Engineer: A tryptophan on a helix marks this site on the target, a bacterial MaoC-like domain-containing protein.

The target sequence: MADSSTMTRGTTMDEVSRVTPFVEQLRPKIGEEIHVSHWFEIKQEDLDVFAKITDDWDYMHNDPEWAKTGPWGATIAHGYFLVSLVSGFMAGAGFPMVQTSDERMLNYGLDRVRFINPVLTGDRVRARLVLTEIVERRPGVNLAKVRATYETERCGDQPHLVADVLMLVVHGDAVDEAR

The starting minibinder: SELEELLKALEKKYEKLKKKVKKGEMDYDSDDPELTPYHVAPMMLQVKRQLEKEKNKKGKKKKKKR

Computed backbone of the complex, before any changes:
Amino acid sequence: MADSSTMTRGTTMDEVSRVTPFVEQLRPKIGEEIHVSHWFEIKQEDLDVFAKITDDWDYMHNDPEWAKTGPWGATIAHGYFLVSLVSGFMAGAGFPMVQTSDERMLNYGLDRVRFINPVLTGDRVRARLVLTEIVERRPGVNLAKVRATYETERCGDQPHLVADVLMLVVHGDAVDEAR
Amino acid sequence: SELEELLKALEKKYEKLKKKVKKGEMDYDSDDPELTPYHVAPMMLQVKRQLEKEKNKKGKKKKKKR
């Protein structure tokens, strides 16, 4: 009846067989807010570094003395600096960057990005992430769309930026066969 | 001045747009995009810069009057 060479399989097989691919764990959550990120503080020194690296200088971002008399009383973050934060906000979402033999997640791109309200130097900004869509491109290859909405501590739930983030989520044999 | 009147108009537009955002009346999925407070704020700052330049150059004015 029982094979003595396999006597240890009874408990571990059921638990191992229940490990589902990340995308299948996400699929029931389409339409839901799946994560609220950590806060990120906007510092003038970071805006100055970003401007240097990208050659994107403007007094509205980089001249605090002038900005004191403006409508906001402070400099504002570059819109593109804020876009650049999205990967860090996504990483905290339980999107594991676990590069196992069975799973891979790739940044595919962005669809719509909208700038809505300025984010000021000194603000803390975070993203609320809503999973809006998962499209199977082929077996084991899925495109997940996440809407990131930025908010600040100062303004509560008023949106500052909305971005549609596209993640290519690959699992199973497709990890090696999608060449 | 014309710049002062323009600034007041932009400030009024900024406040109107802020109210619209607060009420959730903006459609971020539309292919017919609207301006947001983010877009109007730099316009206000640009006009304020121009007003400051005009005041600093009051002894030498460069209005194109032809």

Analyst: That is the target's Trp66, and the site extends from it to strands bearing Arg112, Arg114 and Arg147. The structures here are modelled, so every effect on binding is a prediction. Each mutant is compared with the reference, the best design so far.

Engineer: Take phenylalanine in place of the binder's Lys48, which hydrogen-bonds to the target's Thr69 backbone, and leucine in place of Glu52, which has no steady partner. Is this predicted to be a stronger binder or a weaker one?

Analyst: A far weaker one, as predicted, with no reliable pose. Losing the hydrogen bond may matter, but the swaps can't be separated.

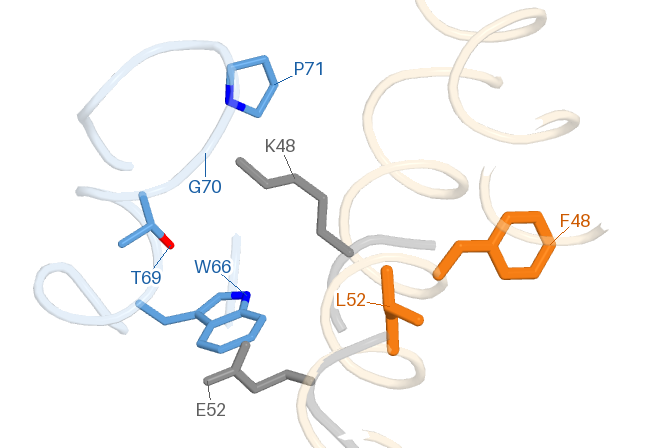
Phe48 and Leu52 on the earlier pose near target Trp66 and Thr69, with old side chains gray, new ones orange and target residues blue. Only one of the repeated predictions is pictured each time, with dashes for its possible hydrogen bonds; the text goes by what most predictions agree on, which may be fewer bonds.

Engineer: The binder's Tyr28 rests on target Ile116, Pro159 and Val162, and its Asp31 pairs with Arg112. Say we put leucine in place of Tyr28 and glutamate in place of Asp31. Gain or loss?

Analyst: No real change is predicted, so the reference stays. Leu28 keeps Ile116 and adds a backbone hydrogen bond to Arg114. Glu31 finds no lasting partner, but the binder's Asp29 takes over the Arg112 salt bridge, perhaps compensating.

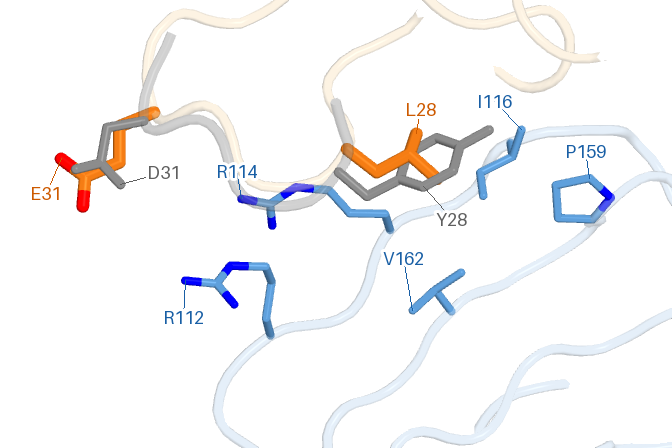
Leu28 and Glu31 beside target Arg112, Arg114 and Ile116.

Engineer: The binder's Asp29 bridges to target Arg147 and bonds to Arg112 through its backbone, though it lies near the like-charged Asp164. Met44 leans on target Pro71. Does lysine in place of Asp29, with leucine in place of Met44, strengthen the predicted hold?

Analyst: No, predicted binding gets much weaker, and the pose is uncertain. Lysine among arginines plausibly brings repulsion, though Leu44 may contribute.

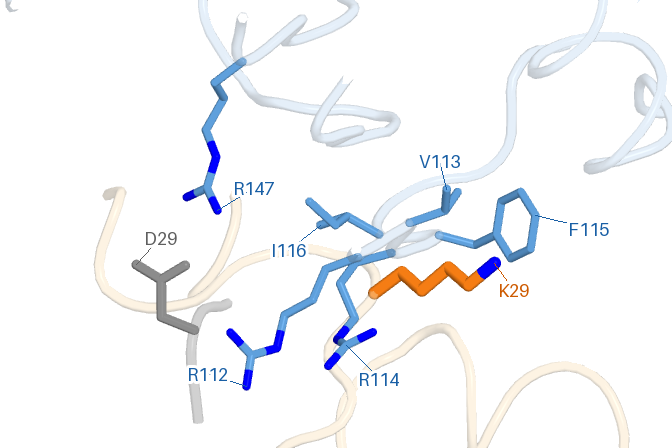
Lys29 on the earlier pose near target Arg112 and Arg147.

Engineer: Would predicted binding be weaker or stronger with lysine in place of Pro37 and isoleucine in place of Leu45? The proline grazes target residues 116 to 118, while the leucine packs against target Tyr59, Met60 and Trp66.

Analyst: Much weaker, by prediction, with no dependable pose. Proline may suit the start of the binder's second helix, and isoleucine branches closer to the backbone than leucine, so either could spoil the fit.

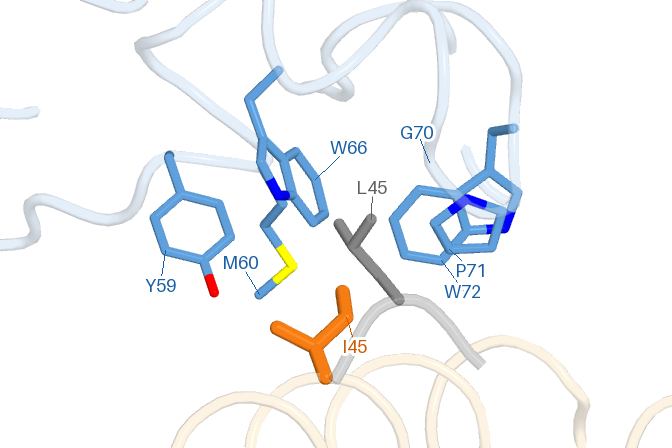
Ile45 near target Tyr59, Met60 and Trp66.

Engineer: Arginine in place of the binder's Lys65, which has no stable target contact: good idea or bad?

Analyst: Neither; predicted binding holds steady, and the reference is unchanged. Arg65 also lacks a partner. Binder Asp31 gains a salt bridge to target Arg114, and Glu52 a hydrogen bond to Trp66, without evident benefit.

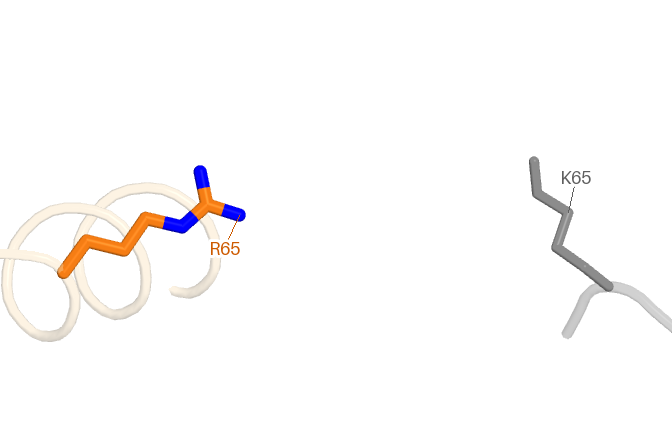
Arg65 with the old binder laid onto the new pose, and no target residue close enough to draw.

Engineer: Consider isoleucine in place of the lightly touching Pro37, and isoleucine in place of Arg49, which lies against target Tyr59 and Trp66. Is a stronger binder expected, or a weaker one?

Analyst: A weaker one in the prediction, without a trustworthy pose. Isoleucine may lack the reach to cover those rings, but the lost proline is an equal suspect.

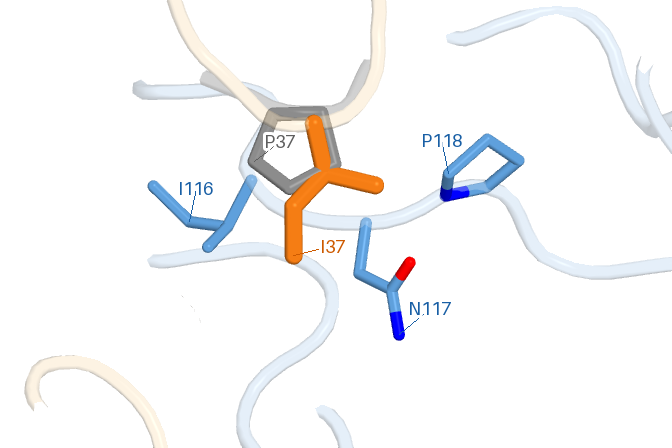
Ile37 beside target Ile116, Asn117 and Pro118.

Engineer: Say we put histidine in place of Pro37 and tryptophan in place of His39, which just brushes target Phe115. Gain or loss?

Analyst: A large predicted loss, with no settled pose. Bulky rings may crowd this spot. Each mutant lacking Pro37 loses ground, though always alongside another swap.

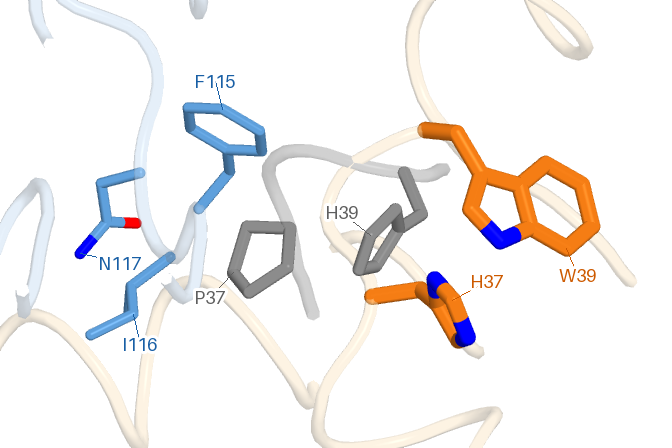
His37 and Trp39 on the earlier pose near target Phe115, Ile116 and Asn117.

Engineer: The binder's Gln46 skims target Tyr59, and Arg49 covers Tyr59 and Trp66. Does arginine in place of Gln46, with tyrosine in place of Arg49, strengthen the modelled hold?

Analyst: Yes, predicted binding strengthens, and this becomes the reference. Arg46 forms a salt bridge with target Asp58, Tyr49 packs on Trp66, and binder Leu45 now reaches Ile76. The new charge pair is a plausible cause, though neither swap is isolated.

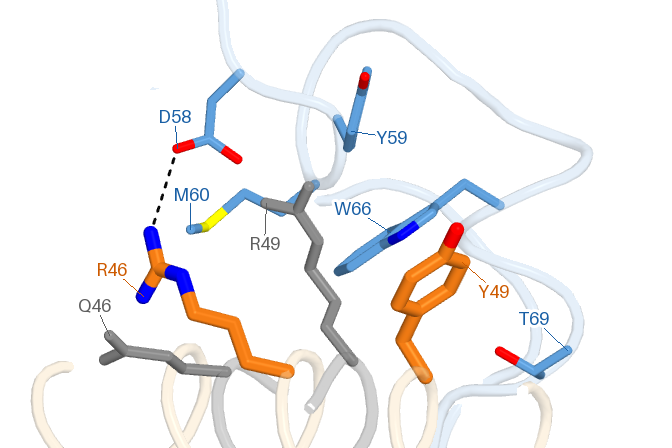
Arg46 and Tyr49 near target Asp58, Tyr59 and Trp66.

Engineer: With tryptophan in place of Asp29, the binder's partner for target Arg147, would predicted binding be weaker or stronger?

Analyst: It is expected to be far weaker, and no convincing pose emerges. This lone swap suggests that a large neutral ring cannot replace a small acid among these arginines.

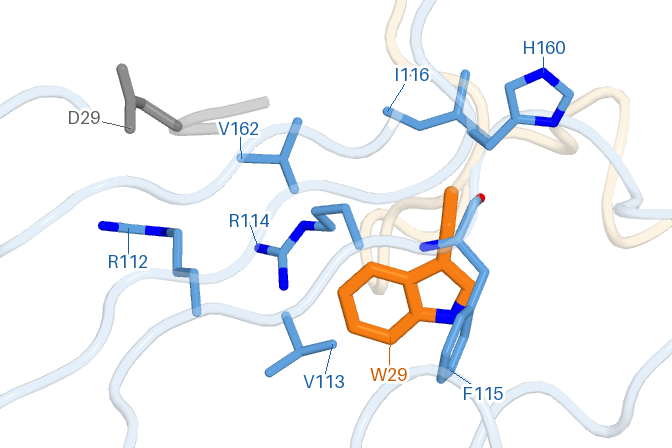
Trp29 on the earlier pose near target Arg112, Arg114 and Val162.

Engineer: Lysine in place of the binder's Tyr28, now lying on target Arg114, Ile116 and Val162: good idea or bad?

Analyst: Bad; predicted binding drops. Lys28 still touches Ile116 and Val162 and makes a backbone hydrogen bond to Arg114, while binder Asp31 gains a bridge to Arg114. The contacts don't explain the drop. Since the leucine mutant holds level, positive charge beside Arg114 may be the trouble.

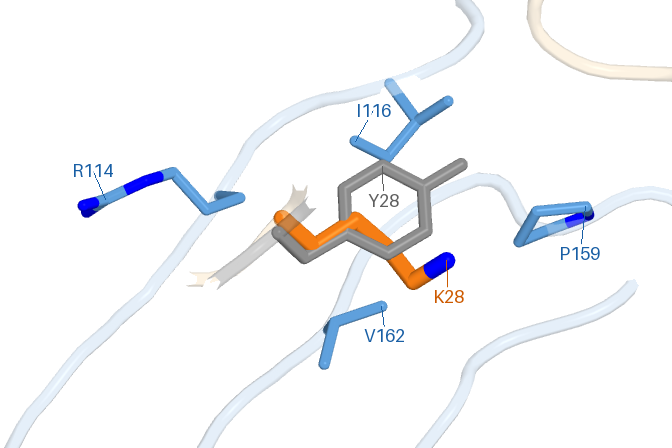
Lys28 beside target Arg114, Ile116 and Val162.

Engineer: What about proline in place of Asp29, with its Arg147 salt bridge and backbone bond to target Arg112? Is the predicted result a stronger binder or a weaker one?

Analyst: A much weaker one is predicted, with the pose in doubt. Proline removes the charge and constrains the loop, and either might be costly.

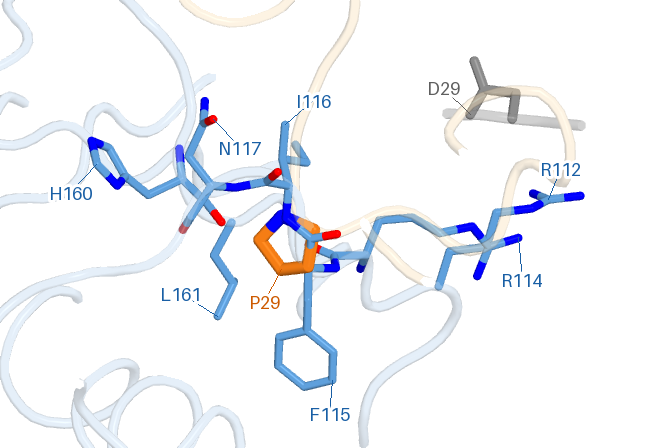
Pro29 on the earlier pose near target Arg112 and Arg114.

Engineer: Say we put aspartate in place of the binder's Glu52, which currently rests on target Thr69. Gain or loss?

Analyst: A predicted gain, making this the reference. Asp52 hydrogen-bonds to target Trp66, so the shorter acid probably sits better beside that ring. Binder Met44 picks up target Trp72 and Arg46 picks up Met60, while Lys48 trades Pro71 for Trp66.

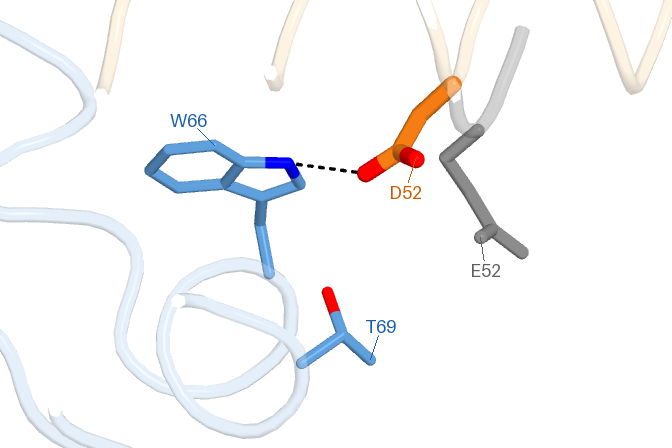
Asp52 near target Trp66 and Thr69.

Engineer: The binder's Val21 packs against target Ile116 and Pro159, and Ser30 makes backbone hydrogen bonds to Arg112 and Arg114. Does histidine in place of Val21, with proline in place of Ser30, strengthen the computed hold?

Analyst: No, predicted binding falls sharply, leaving no credible pose. Histidine may fit the nonpolar patch poorly, and proline has no backbone hydrogen to donate. Either could be responsible.

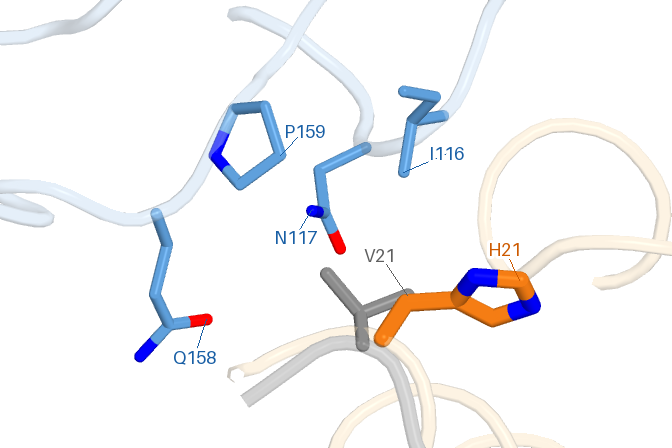
His21 beside target Ile116 and Pro159.

Engineer: Would alanine in place of Lys22 and arginine in place of Tyr49 make predicted binding weaker or stronger? The lysine touches target Gln158, and the tyrosine now covers Tyr59 and Trp66.

Analyst: Stronger, by prediction, so this becomes the reference. Arg49 keeps both rings and adds a salt bridge to target Asp63. Ala22 hardly reaches Gln158, and binder Tyr28 loses a backbone bond to Arg114. The bridge may help, but the credit can't be divided.

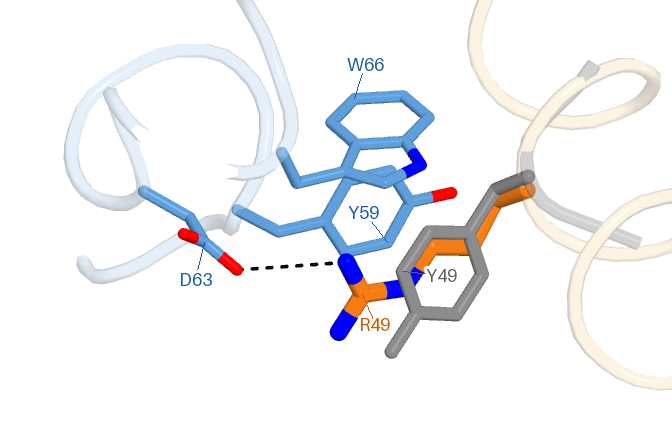
Arg49 near target Tyr59, Asp63 and Trp66.

Engineer: Glutamine in place of Asp29, still paired with target Arg147, and tyrosine in place of Leu45, now nestled among target Met60, Trp66, Pro71, Trp72 and Ile76: good idea or bad?

Analyst: Bad; predicted binding drops steeply. Gln29 keeps the backbone bond to Arg112 but merely touches Arg147. Tyr45 adds Tyr59 and Gly70 yet loses Ile76, and binder Asp31, Ala41 and Met44 lose contacts. The missing charge fits the other Asp29 mutants, and tyrosine may also be too large.

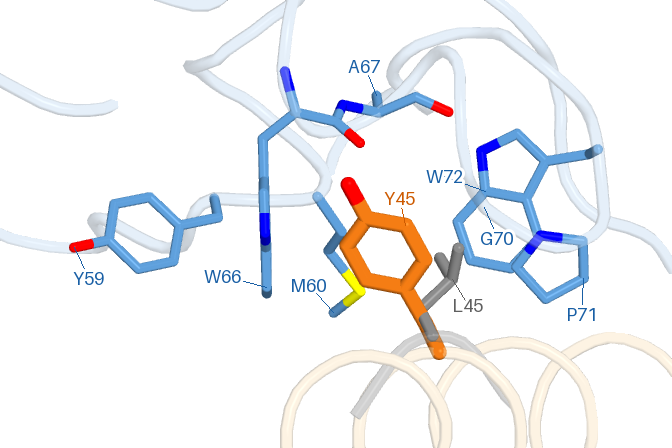
Tyr45 among target Tyr59, Met60, Trp66 and Trp72.

Engineer: Take valine in place of Ala41, which touches target Trp72 and Pro118, and alanine in place of Leu45, in that same pocket. Is it expected to be a stronger binder or a weaker one?

Analyst: A weaker one, by prediction. Val41 adds Ile76, but Ala45 keeps only Met60 and Trp66. Binder Arg46 loses Asp58 and Met60, and Asp31 loses Arg114. An underfilled pocket seems likely, though valine may share the blame.

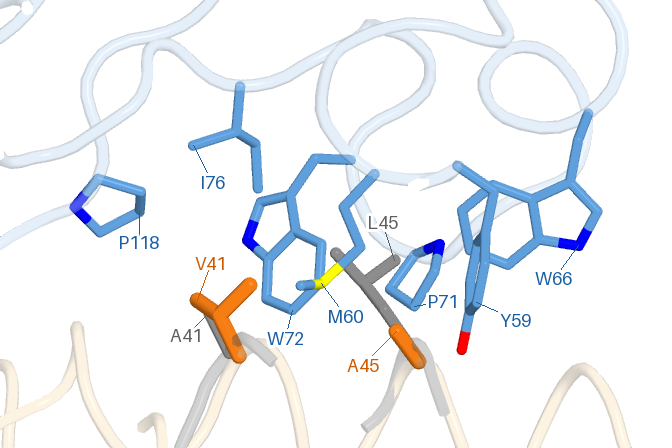
Val41 and Ala45 near target Met60, Trp66, Trp72 and Ile76.

Engineer: Say we put serine in place of His39, at the edge of target Phe115, and glutamine in place of Arg46, which engages Asp58 and Met60. Gain or loss?

Analyst: A predicted loss. Ser39 has no steady partner, Gln46 only grazes Tyr59, and binder Asp31, Thr36 and Tyr38 shed contacts. That supports a role for the Asp58 bridge without isolating it.

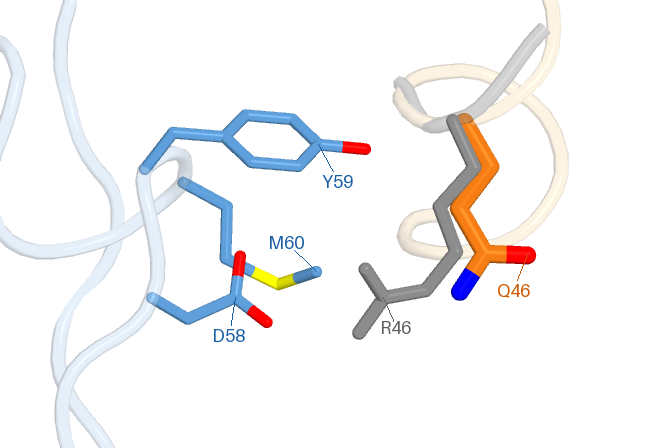
Gln46 near target Asp58, Tyr59 and Met60.

Engineer: The binder's Pro42 sits on target Met60, while Arg49 covers Tyr59 and Trp66 and pairs with Asp63. Does glutamine in place of Pro42, with tyrosine in place of Arg49, strengthen the predicted hold?

Analyst: Yes, predicted binding strengthens, giving a new reference. Gln42 keeps Met60, Tyr49 keeps both rings without the salt bridge, and binder Arg46 gains a hydrogen bond to Tyr59. Removing a proline from within the helix may help. Position 49 improves in both directions, always with a companion swap, so neither residue is clearly preferable.

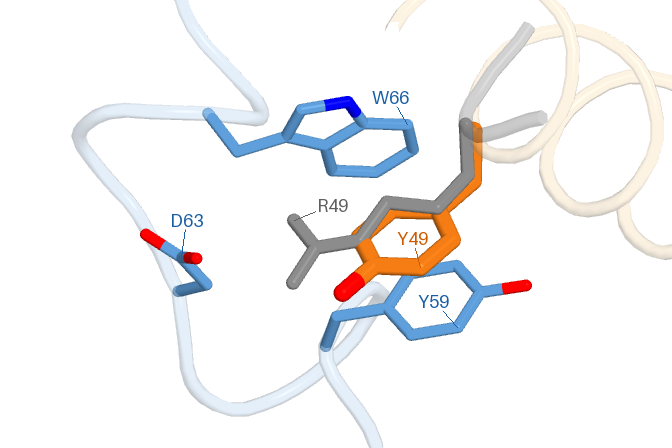
Tyr49 near target Tyr59, Asp63 and Trp66.

Engineer: Which design comes out best?

Analyst: That last mutant, which carries Ala22, Gln42, Arg46, Tyr49 and Asp52. It is predicted to bind far better than the start, with a confidently modelled interface.

Its sequence: SELEELLKALEKKYEKLKKKVAKGEMDYDSDDPELTPYHVAQMMLRVKYQLDKEKNKKGKKKKKKR

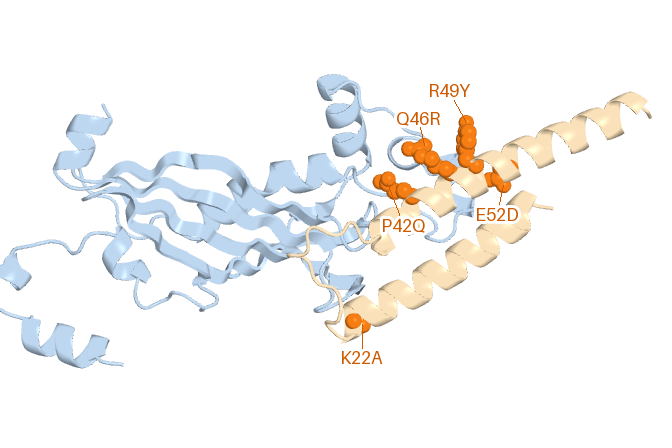
The final complex, with the target pale blue, the binder pale orange and side chains that differ from the start as orange spheres.

Engineer: So what does this target want from a binder?

Analyst: Along the binder's second helix, the predictions favor a medium-sized hydrophobe, leucine, at 45 against target Met60, Trp66, Trp72 and Ile76, with Ala41 and Met44 alongside. Around that core they favor arginine at 46 for target Asp58, tyrosine or arginine at 49 over Tyr59 and Trp66, lysine at 48 by Thr69, and a short acid at 52 for Trp66.

Near the target's strands, they favor aspartate at binder position 29, facing Arg147, and hydrophobic side chains at 21 and 28 against Ile116. Binder Ser30, Thr36 and Tyr38 supply hydrogen bonds involving the backbone along target residues 114 to 116.

They disfavor replacing Asp29 or putting lysine at 28. With less certainty, since those swaps come in pairs, they also argue against reshaping Leu45, replacing Pro37 or putting proline at 30.